Interviewer: What stands out at this site on the target, a DUF600 family protein from Paracoccaceae?

Designer: A tyrosine in a strand, offering both a ring and a hydroxyl. Everything said here about structure and binding is predicted from modelled interfaces, not measured.

Interviewer: The target sequence is MSEMADLIGAIVGNHKAFEGPWVTFSLVIGFDKDGDPDNSYGYLYKPDGDFEAITAGLRTVRPAMAAYLRSVYSDGPRPLKMLIQFDRTSGRFNVQFEDKDPKCWAVTPADIYGFIESLRPKFEP

The starting binder, a 64-residue minibinder, is MTDKELLEAIAETERQIKELWLARYIDGTIDKEEFQSKLFILEHKLFKLKREWKRRQNERRRNQ

Modelled complex:
Amino acid sequence: MSEMADLIGAIVGNHKAFEGPWVTFSLVIGFDKDGDPDNSYGYLYKPDGDFEAITAGLRTVRPAMAAYLRSVYSDGPRPLKMLIQFDRTSGRFNVQFEDKDPKCWAVTPADIYGFIESLRPKFEP
Amino acid sequence: MTDKELLEAIAETERQIKELWLARYIDGTIDKEEFQSKLFILEHKLFKLKREWKRRQNERRRNQ
């Protein structure tokens, strides 16, 4: 719990879009062969239903990410990607790992609209 | 924002995407991580601008 809270705090504290209105976010983090974050992308979602594209400060989130992964993976294999979703109002979160398919949670210019909506968190009020 | 200003913003964003590709693959001044991060942001900025342009064109057709 505290490892994820630290990670969410690092994500939110390191991107200017979070200084505006938002209710949820979804962030995909990809990992290199050594298990270190090497890319990120996602969205925050506003009270009016619109979005802003976001990324993480990977250098800033790396310590919290390492702590979190040790808490859930111990010394096991690292994921290819993870999806973190958070609801600011309830404090609820969801985490999903993808271990094999590099095309998981991949966006293309032709499908941006669908991708934004597919990642929109569905937390109950 | 006028139609002219919107089209100019679209063109400027497209130019910034081209510059990003040059910086990554020709000049070598940014790494893969910075390239992917900035490209994601610019592509979604472009998406929002084109969404607004499409909304304006649809409104004109509805008035036909």

It has no reliable pose on the target. What does editing its second helix with Leu39→Lys/Phe40→Ile/His44→Thr do?

Designer: The predicted effect is neutral. There is still no pose to interpret, and the start remains the working design.

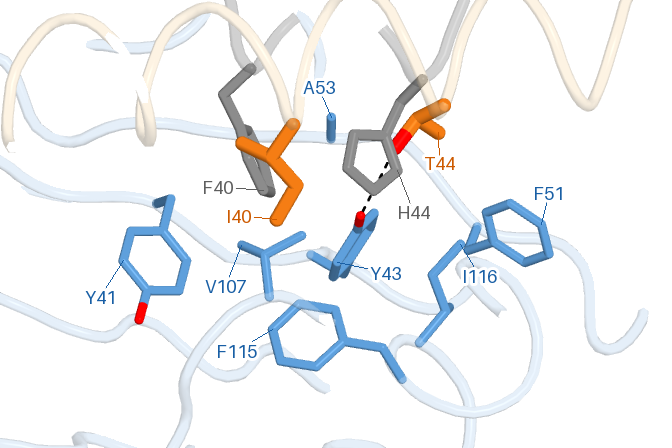
Phe40→Ile/His44→Thr near target Tyr41, Tyr43 and Phe51, with old side chains gray, new ones orange and target residues blue. In every panel, a dashed line is a polar contact in that particular model; the text follows the consensus of the predictions, so the two can differ.

Interviewer: And Ser37→Gly/Phe47→Tyr, on the same undocked helix?

Designer: The modelled interface improves, and both edits are kept. A pose emerges, with Tyr47 against target Phe51, Ile112, Tyr113 and Ile116, and Gly37 grazing target Thr55. Tyrosine plausibly suits that hydrophobic patch, while glycine may make room.

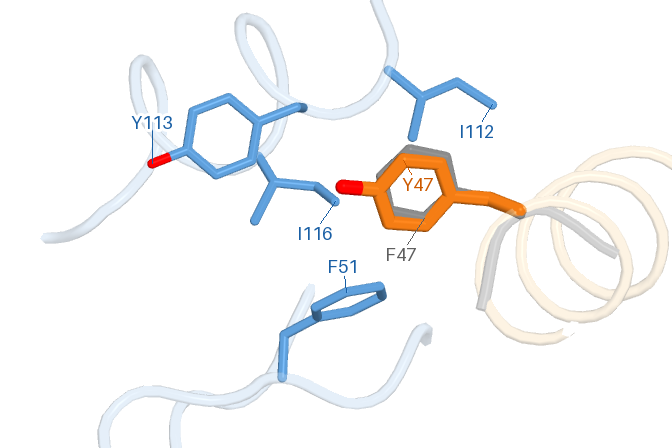
Phe47→Tyr with target Phe51, Ile112, Tyr113 and Ile116.

Interviewer: Binder Gln36 now touches target Asn39, and Phe40 lies on target Tyr41, Gly42, Tyr43, Ala53 and Val107. What about Gln36→Ser/Phe40→Ile?

Designer: Predicted binding is much weaker, with no dependable pose. Shrinking both side chains may remove too much packing in this background.

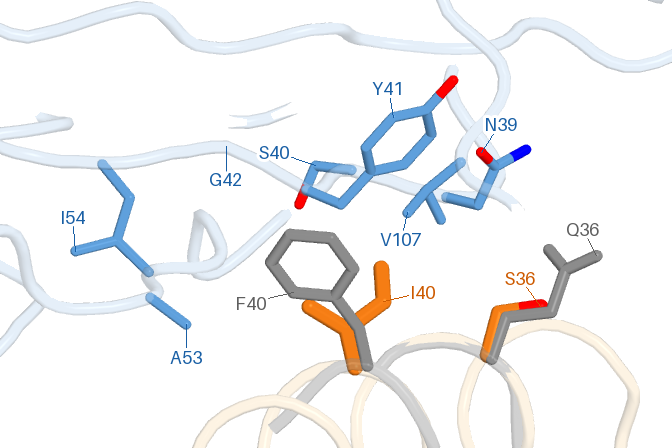
Gln36→Ser/Phe40→Ile overlaid on the earlier pose, near target Asn39, Tyr41 and Val107.

Interviewer: Next is Phe40→Ile/Ile41→His/His44→Thr. Ile41 contacts target Ala53, Ile54 and Thr55; His44 hydrogen-bonds to target Tyr43 and touches Phe51, Ala53, Ile112 and Ile116.

Designer: Predicted affinity rises sharply, making this the working design. Ile40 retains most of the old packing, His41 only brushes target Ala53, and Thr44 keeps the hydrogen bond. Binder Glu33 gains a backbone hydrogen bond with target Asp38. Smaller side chains may seat the helix better together, though Ile40's value evidently depends on its neighbours.

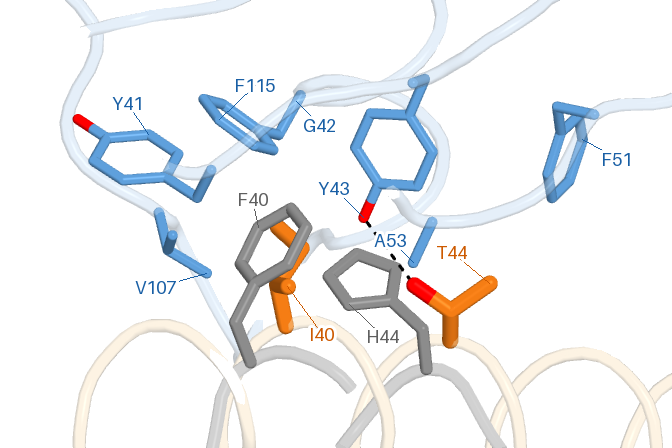
Phe40→Ile/His44→Thr with target Tyr41, Tyr43, Phe51 and Val107.

Interviewer: What about Gln36→Ser/Glu43→Met? The glutamine rests on target Asn39 and Tyr41, the glutamate on target Pro109 and Ile112.

Designer: The modelled interaction is essentially unchanged, so neither edit stays. Ser36 touches only target Asn39, and Met43 matches the glutamate's contacts, suggesting that charge is dispensable there.

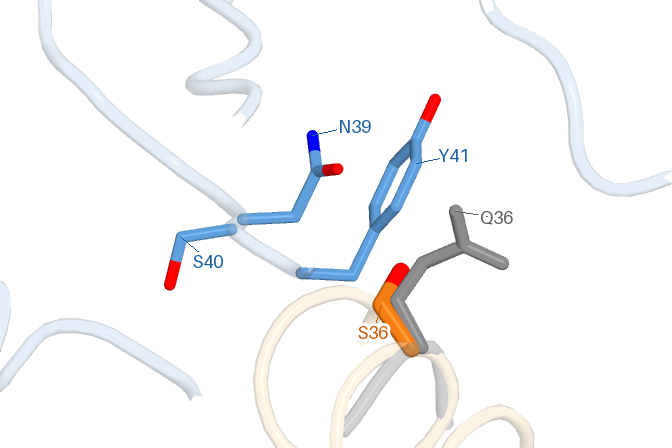
Gln36→Ser with target Asn39, Ser40 and Tyr41.

Interviewer: Then Glu33→Phe/Gln36→Leu/Glu43→Ala? Besides its backbone bond, Glu33 touches target Leu58.

Designer: The modelled interface deteriorates badly. Phe33 meets target Asp38, Asn39 and Leu58 but loses the bond, Leu36 keeps the glutamine's partners, and Ala43 no longer reaches target Pro109. Hydrophobic groups may suit the polar Asp38 and Asn39 edge poorly.

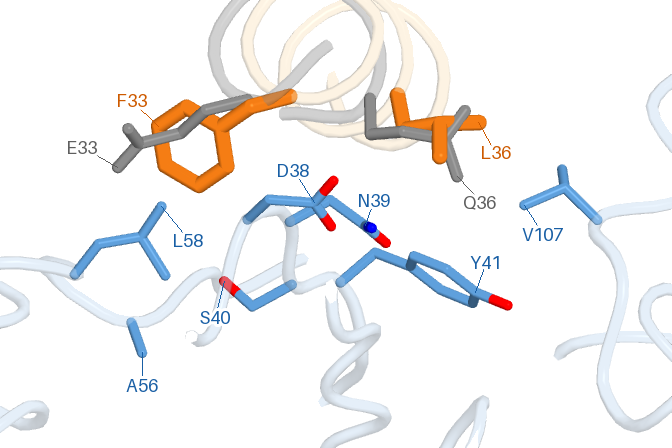
Glu33→Phe/Gln36→Leu near target Asp38, Asn39 and Leu58.

Interviewer: How about Glu14→Lys/Gln36→Ser/Asn58→Asp? Of these, only Gln36 steadily touches the target, at Asn39 and Tyr41.

Designer: Predicted binding is stronger, and all three carry forward. Ser36 now hydrogen-bonds to target Asn39, while Lys14, on the first helix, and Asp58 make no lasting contact. The bond may help, but earlier pairings with Ser36 brought no gain, so the credit is unclear.

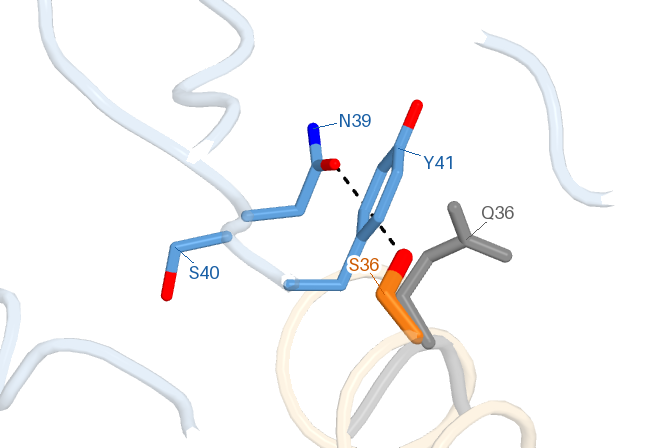
Gln36→Ser beside target Asn39, Ser40 and Tyr41.

Interviewer: Glu33→Ala/Ser36→Asn/Glu43→Gln alters the residues bonded to target Asp38 and Asn39, plus the one on Pro109 and Ile112. What follows?

Designer: Predicted affinity falls. Asn36 still bonds to target Asn39 and Gln43 packs as before, but Ala33 gives up the backbone bond and target Leu58, and Ile40 leaves target Val107. The helix may shift, a cost that Lys32's new salt bridge to target Asp38 does not offset.

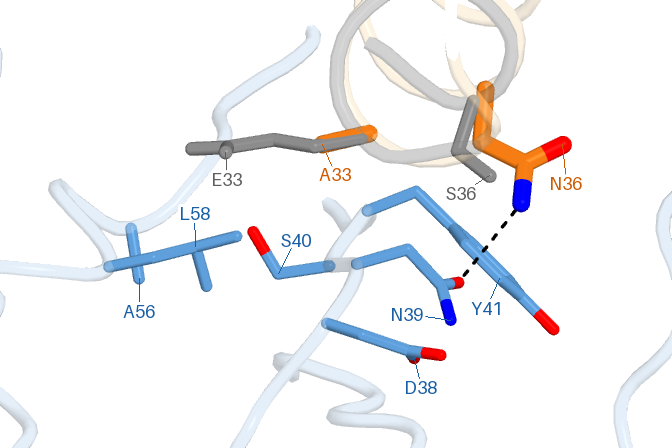
Glu33→Ala/Ser36→Asn near target Asp38, Asn39 and Leu58.

Interviewer: And Lys32→Glu/Glu43→Asp/Tyr47→Arg? Lys32 leans on target Asn39, Glu43 on Pro109 and Ile112, and Tyr47 on Phe51, Ile112 and Tyr113.

Designer: The predicted effect is strongly negative, leaving no credible pose. Arginine probably fits the hydrophobic patch poorly, and Glu32 could repel target Asp38.

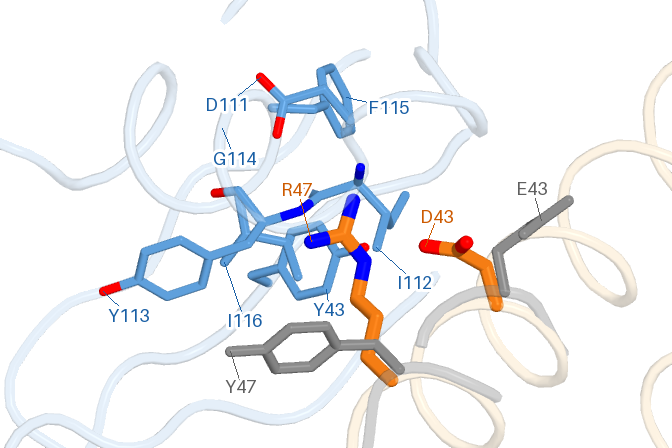
Glu43→Asp/Tyr47→Arg overlaid on the earlier pose, near target Ile112 and Tyr113.

Interviewer: What of Glu33→Asn/Glu43→Ser, at the contacts with target Asp38 and Leu58, and Pro109 and Ile112?

Designer: Predicted affinity holds about level, so the working design stands. Asn33 preserves the backbone bond and the touch on target Leu58, while Ser43 reaches only target Ile112. Neither glutamate seems essential.

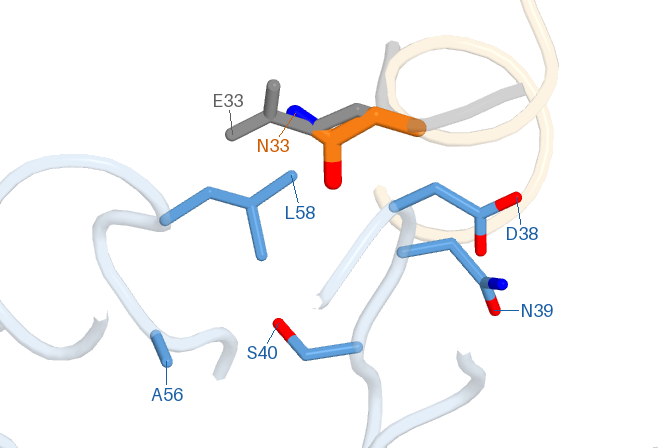
Glu33→Asn with target Asp38, Asn39 and Leu58.

Interviewer: Now Glu33→Asp/Ile40→Thr/Thr44→Ser. Glu33 bonds to target Asp38, Ile40 covers target Tyr41, Tyr43, Ala53 and Val107, and Thr44 meets target Tyr43, Phe51 and Ala53.

Designer: The modelled interaction gets far weaker, and the pose becomes uncertain. The edits at 40 and 44 both strip carbon from the middle of the interface, a likely cause, though Asp33 may contribute.

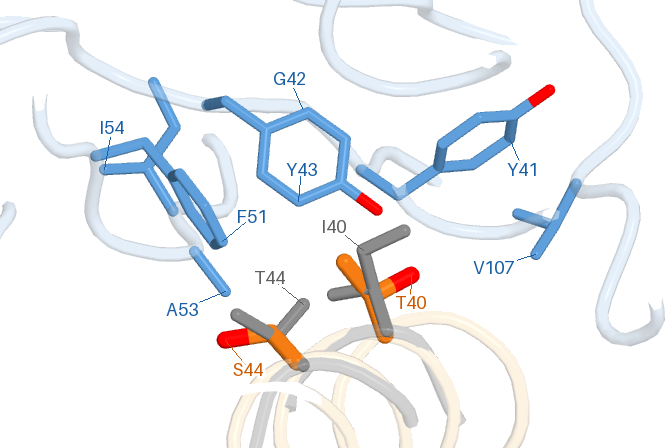
Ile40→Thr/Thr44→Ser with target Tyr41, Tyr43, Phe51 and Ala53.

Interviewer: And Lys32→Asn/Tyr47→Ile/Arg51→Ala? Lys32 touches target Asn39, Tyr47 fills the hydrophobic patch, and Arg51 forms a salt bridge with target Asp50.

Designer: Predicted affinity falls steeply. Ile47 misses target Phe51, and Ala51 cannot make the bridge. Asn32 bonds to target Asp38 and Lys48 picks up target Asp50, but these apparently cannot replace the ring and the arginine.

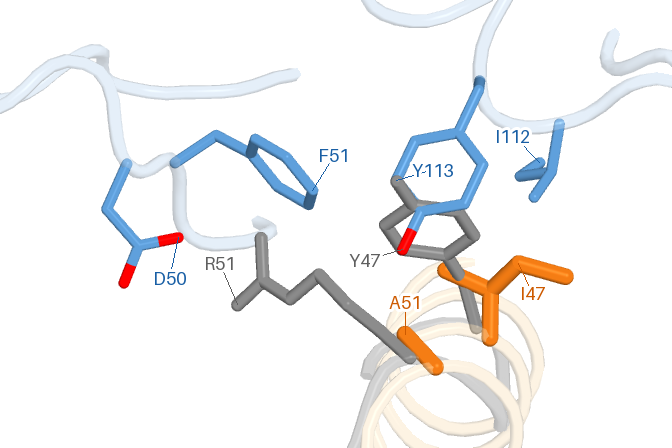
Tyr47→Ile/Arg51→Ala with target Asp50, Phe51, Ile112 and Tyr113.

Interviewer: What happens with Tyr47→Met/Lys48→Phe? Both touch target Phe51; Lys48 also hydrogen-bonds to its backbone and pairs with target Glu52.

Designer: The modelled interface deteriorates severely, with no trustworthy pose. Phenylalanine can make neither of lysine's polar links, and flexible methionine may be a poor substitute for a flat ring.

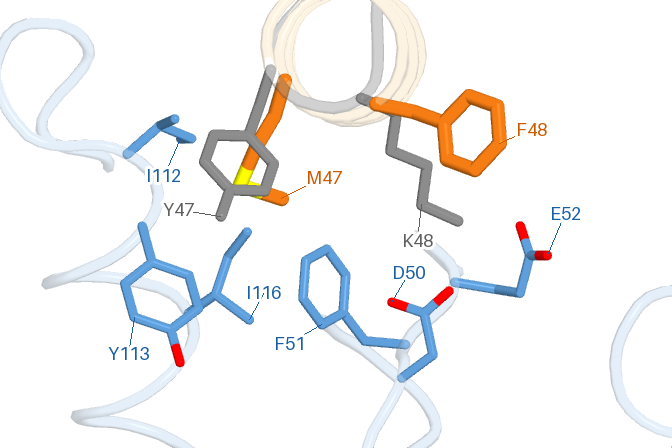
Tyr47→Met/Lys48→Phe overlaid on the earlier pose, near target Phe51, Glu52 and Tyr113.

Interviewer: Take Lys32→Gly/Arg51→Glu, at the contacts with target Asn39 and Asp50.

Designer: Predicted binding is much weaker. Gly32 only skims target Asp38 and Asn39, and Glu51 finds no steady partner, although Lys48 bridges to target Asp50. Reversing a charge near that aspartate probably hurts, and glycine may loosen the helix.

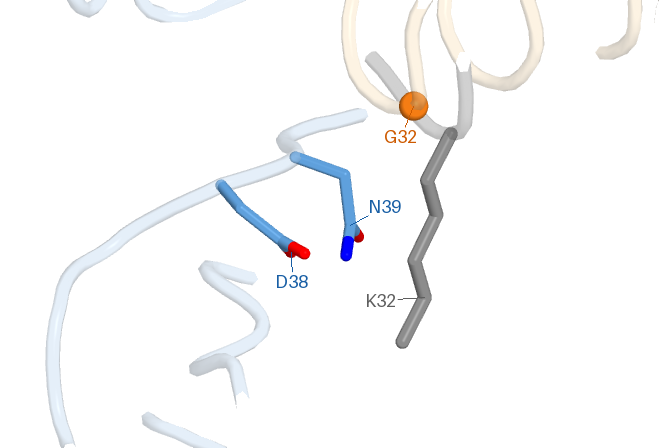
Lys32→Gly with target Asp38 and Asn39.

Interviewer: What about Ser36→Asn/Ile40→Phe/Tyr47→Phe? These sit on target Asn39, the surface around Tyr41, and the patch around Tyr113.

Designer: The predicted effect is heavily negative, and no clear pose survives. Phe40 may be too bulky for the present seating, or Tyr47's hydroxyl may matter, although no hydrogen bond from it is seen.

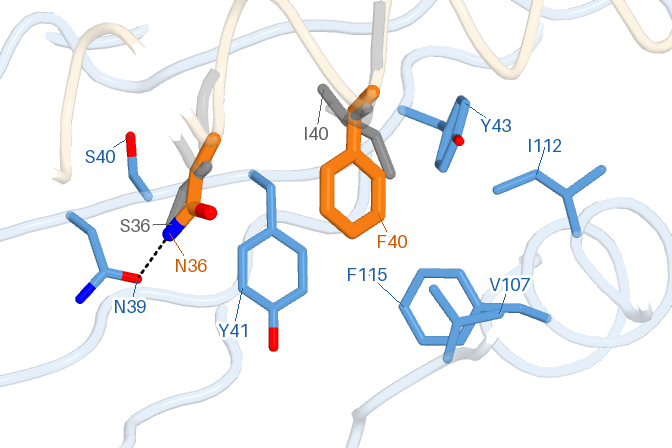
Ser36→Asn/Ile40→Phe near target Asn39, Tyr41, Tyr43 and Val107.

Interviewer: And Lys32→His/Glu33→Trp/Glu43→Phe, replacing the residues on target Asn39, on Asp38 and Leu58, and on Pro109 and Ile112?

Designer: The modelled interaction gets weaker. Yet His32 bonds to target Asp38, Trp33 keeps the backbone bond and spreads across target Pro37 to Ser40 and Ala56 to Leu58, and Phe43 adds target Val107. Ile40 does lose target Ala53, but the contacts don't really explain the result.

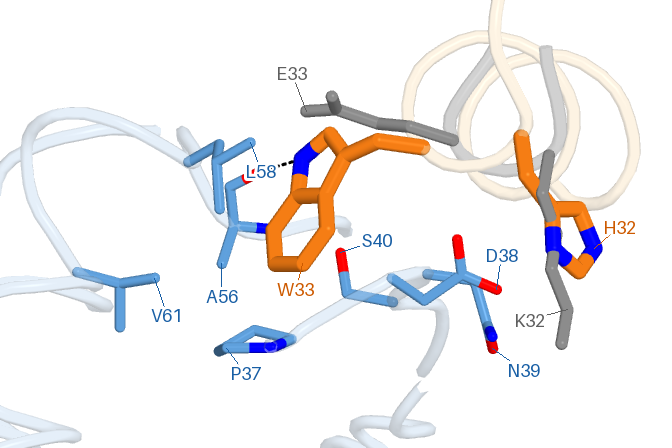
Lys32→His/Glu33→Trp near target Asp38, Asn39, Ala56 and Leu58.

Interviewer: What does Tyr47→Asp/Arg51→Ala do, where the old residues meet the hydrophobic patch and target Asp50?

Designer: Predicted affinity falls a long way, and the binder has no settled pose. Putting a carboxylate against hydrophobic residues while removing a salt bridge is probably costly on both counts.

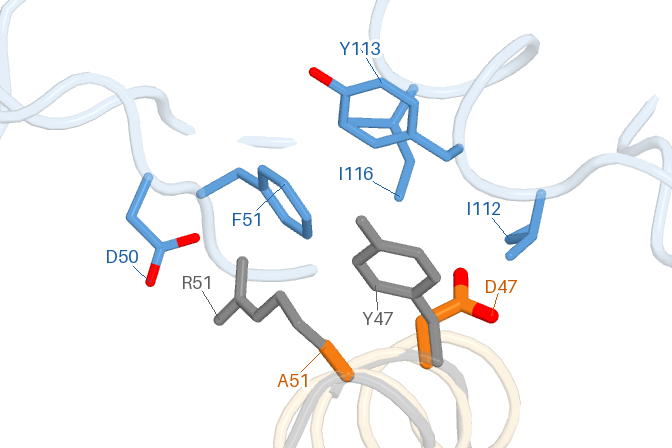
Tyr47→Asp/Arg51→Ala overlaid on the earlier pose, near target Asp50, Phe51 and Ile112.

Interviewer: Which design comes out best overall?

Designer: The one from the seventh step, carrying Glu14→Lys/Gln36→Ser/Ser37→Gly/Phe40→Ile/Ile41→His/His44→Thr/Phe47→Tyr/Asn58→Asp. Its predicted binding is far stronger than the start's, with a confidently modelled interface.

Its sequence is MTDKELLEAIAETKRQIKELWLARYIDGTIDKEEFSGKLIHLETKLYKLKREWKRRQDERRRNQ

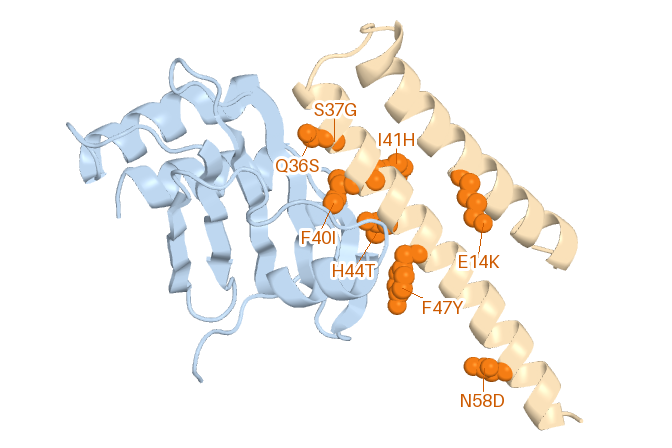
The final complex, target pale blue and binder pale orange, with side chains that differ from the start as orange spheres.

Interviewer: So what does this target want?

Designer: The predictions favor one helix lying along its strands, with compact Ile40 and Thr44 over target Tyr43 and Ala53, the threonine bonding to that tyrosine. They favor Tyr47 against target Phe51, Ile112 and Tyr113, and positive Lys48 and Arg51 facing target Glu52 and Asp50. At the other end, they favor polar binder residues: Lys32 and Ser36 on target Asn39, and Glu33 or Asn33 with a backbone bond to target Asp38. Binder position 43 is more tolerant.

Since the edits came in groups, individual roles remain inferences. Still, the predictions argue against replacing Tyr47, trimming positions 40 and 44 further, removing the positive charges at 48 and 51, or adding large rings at 33 simply to gain contact.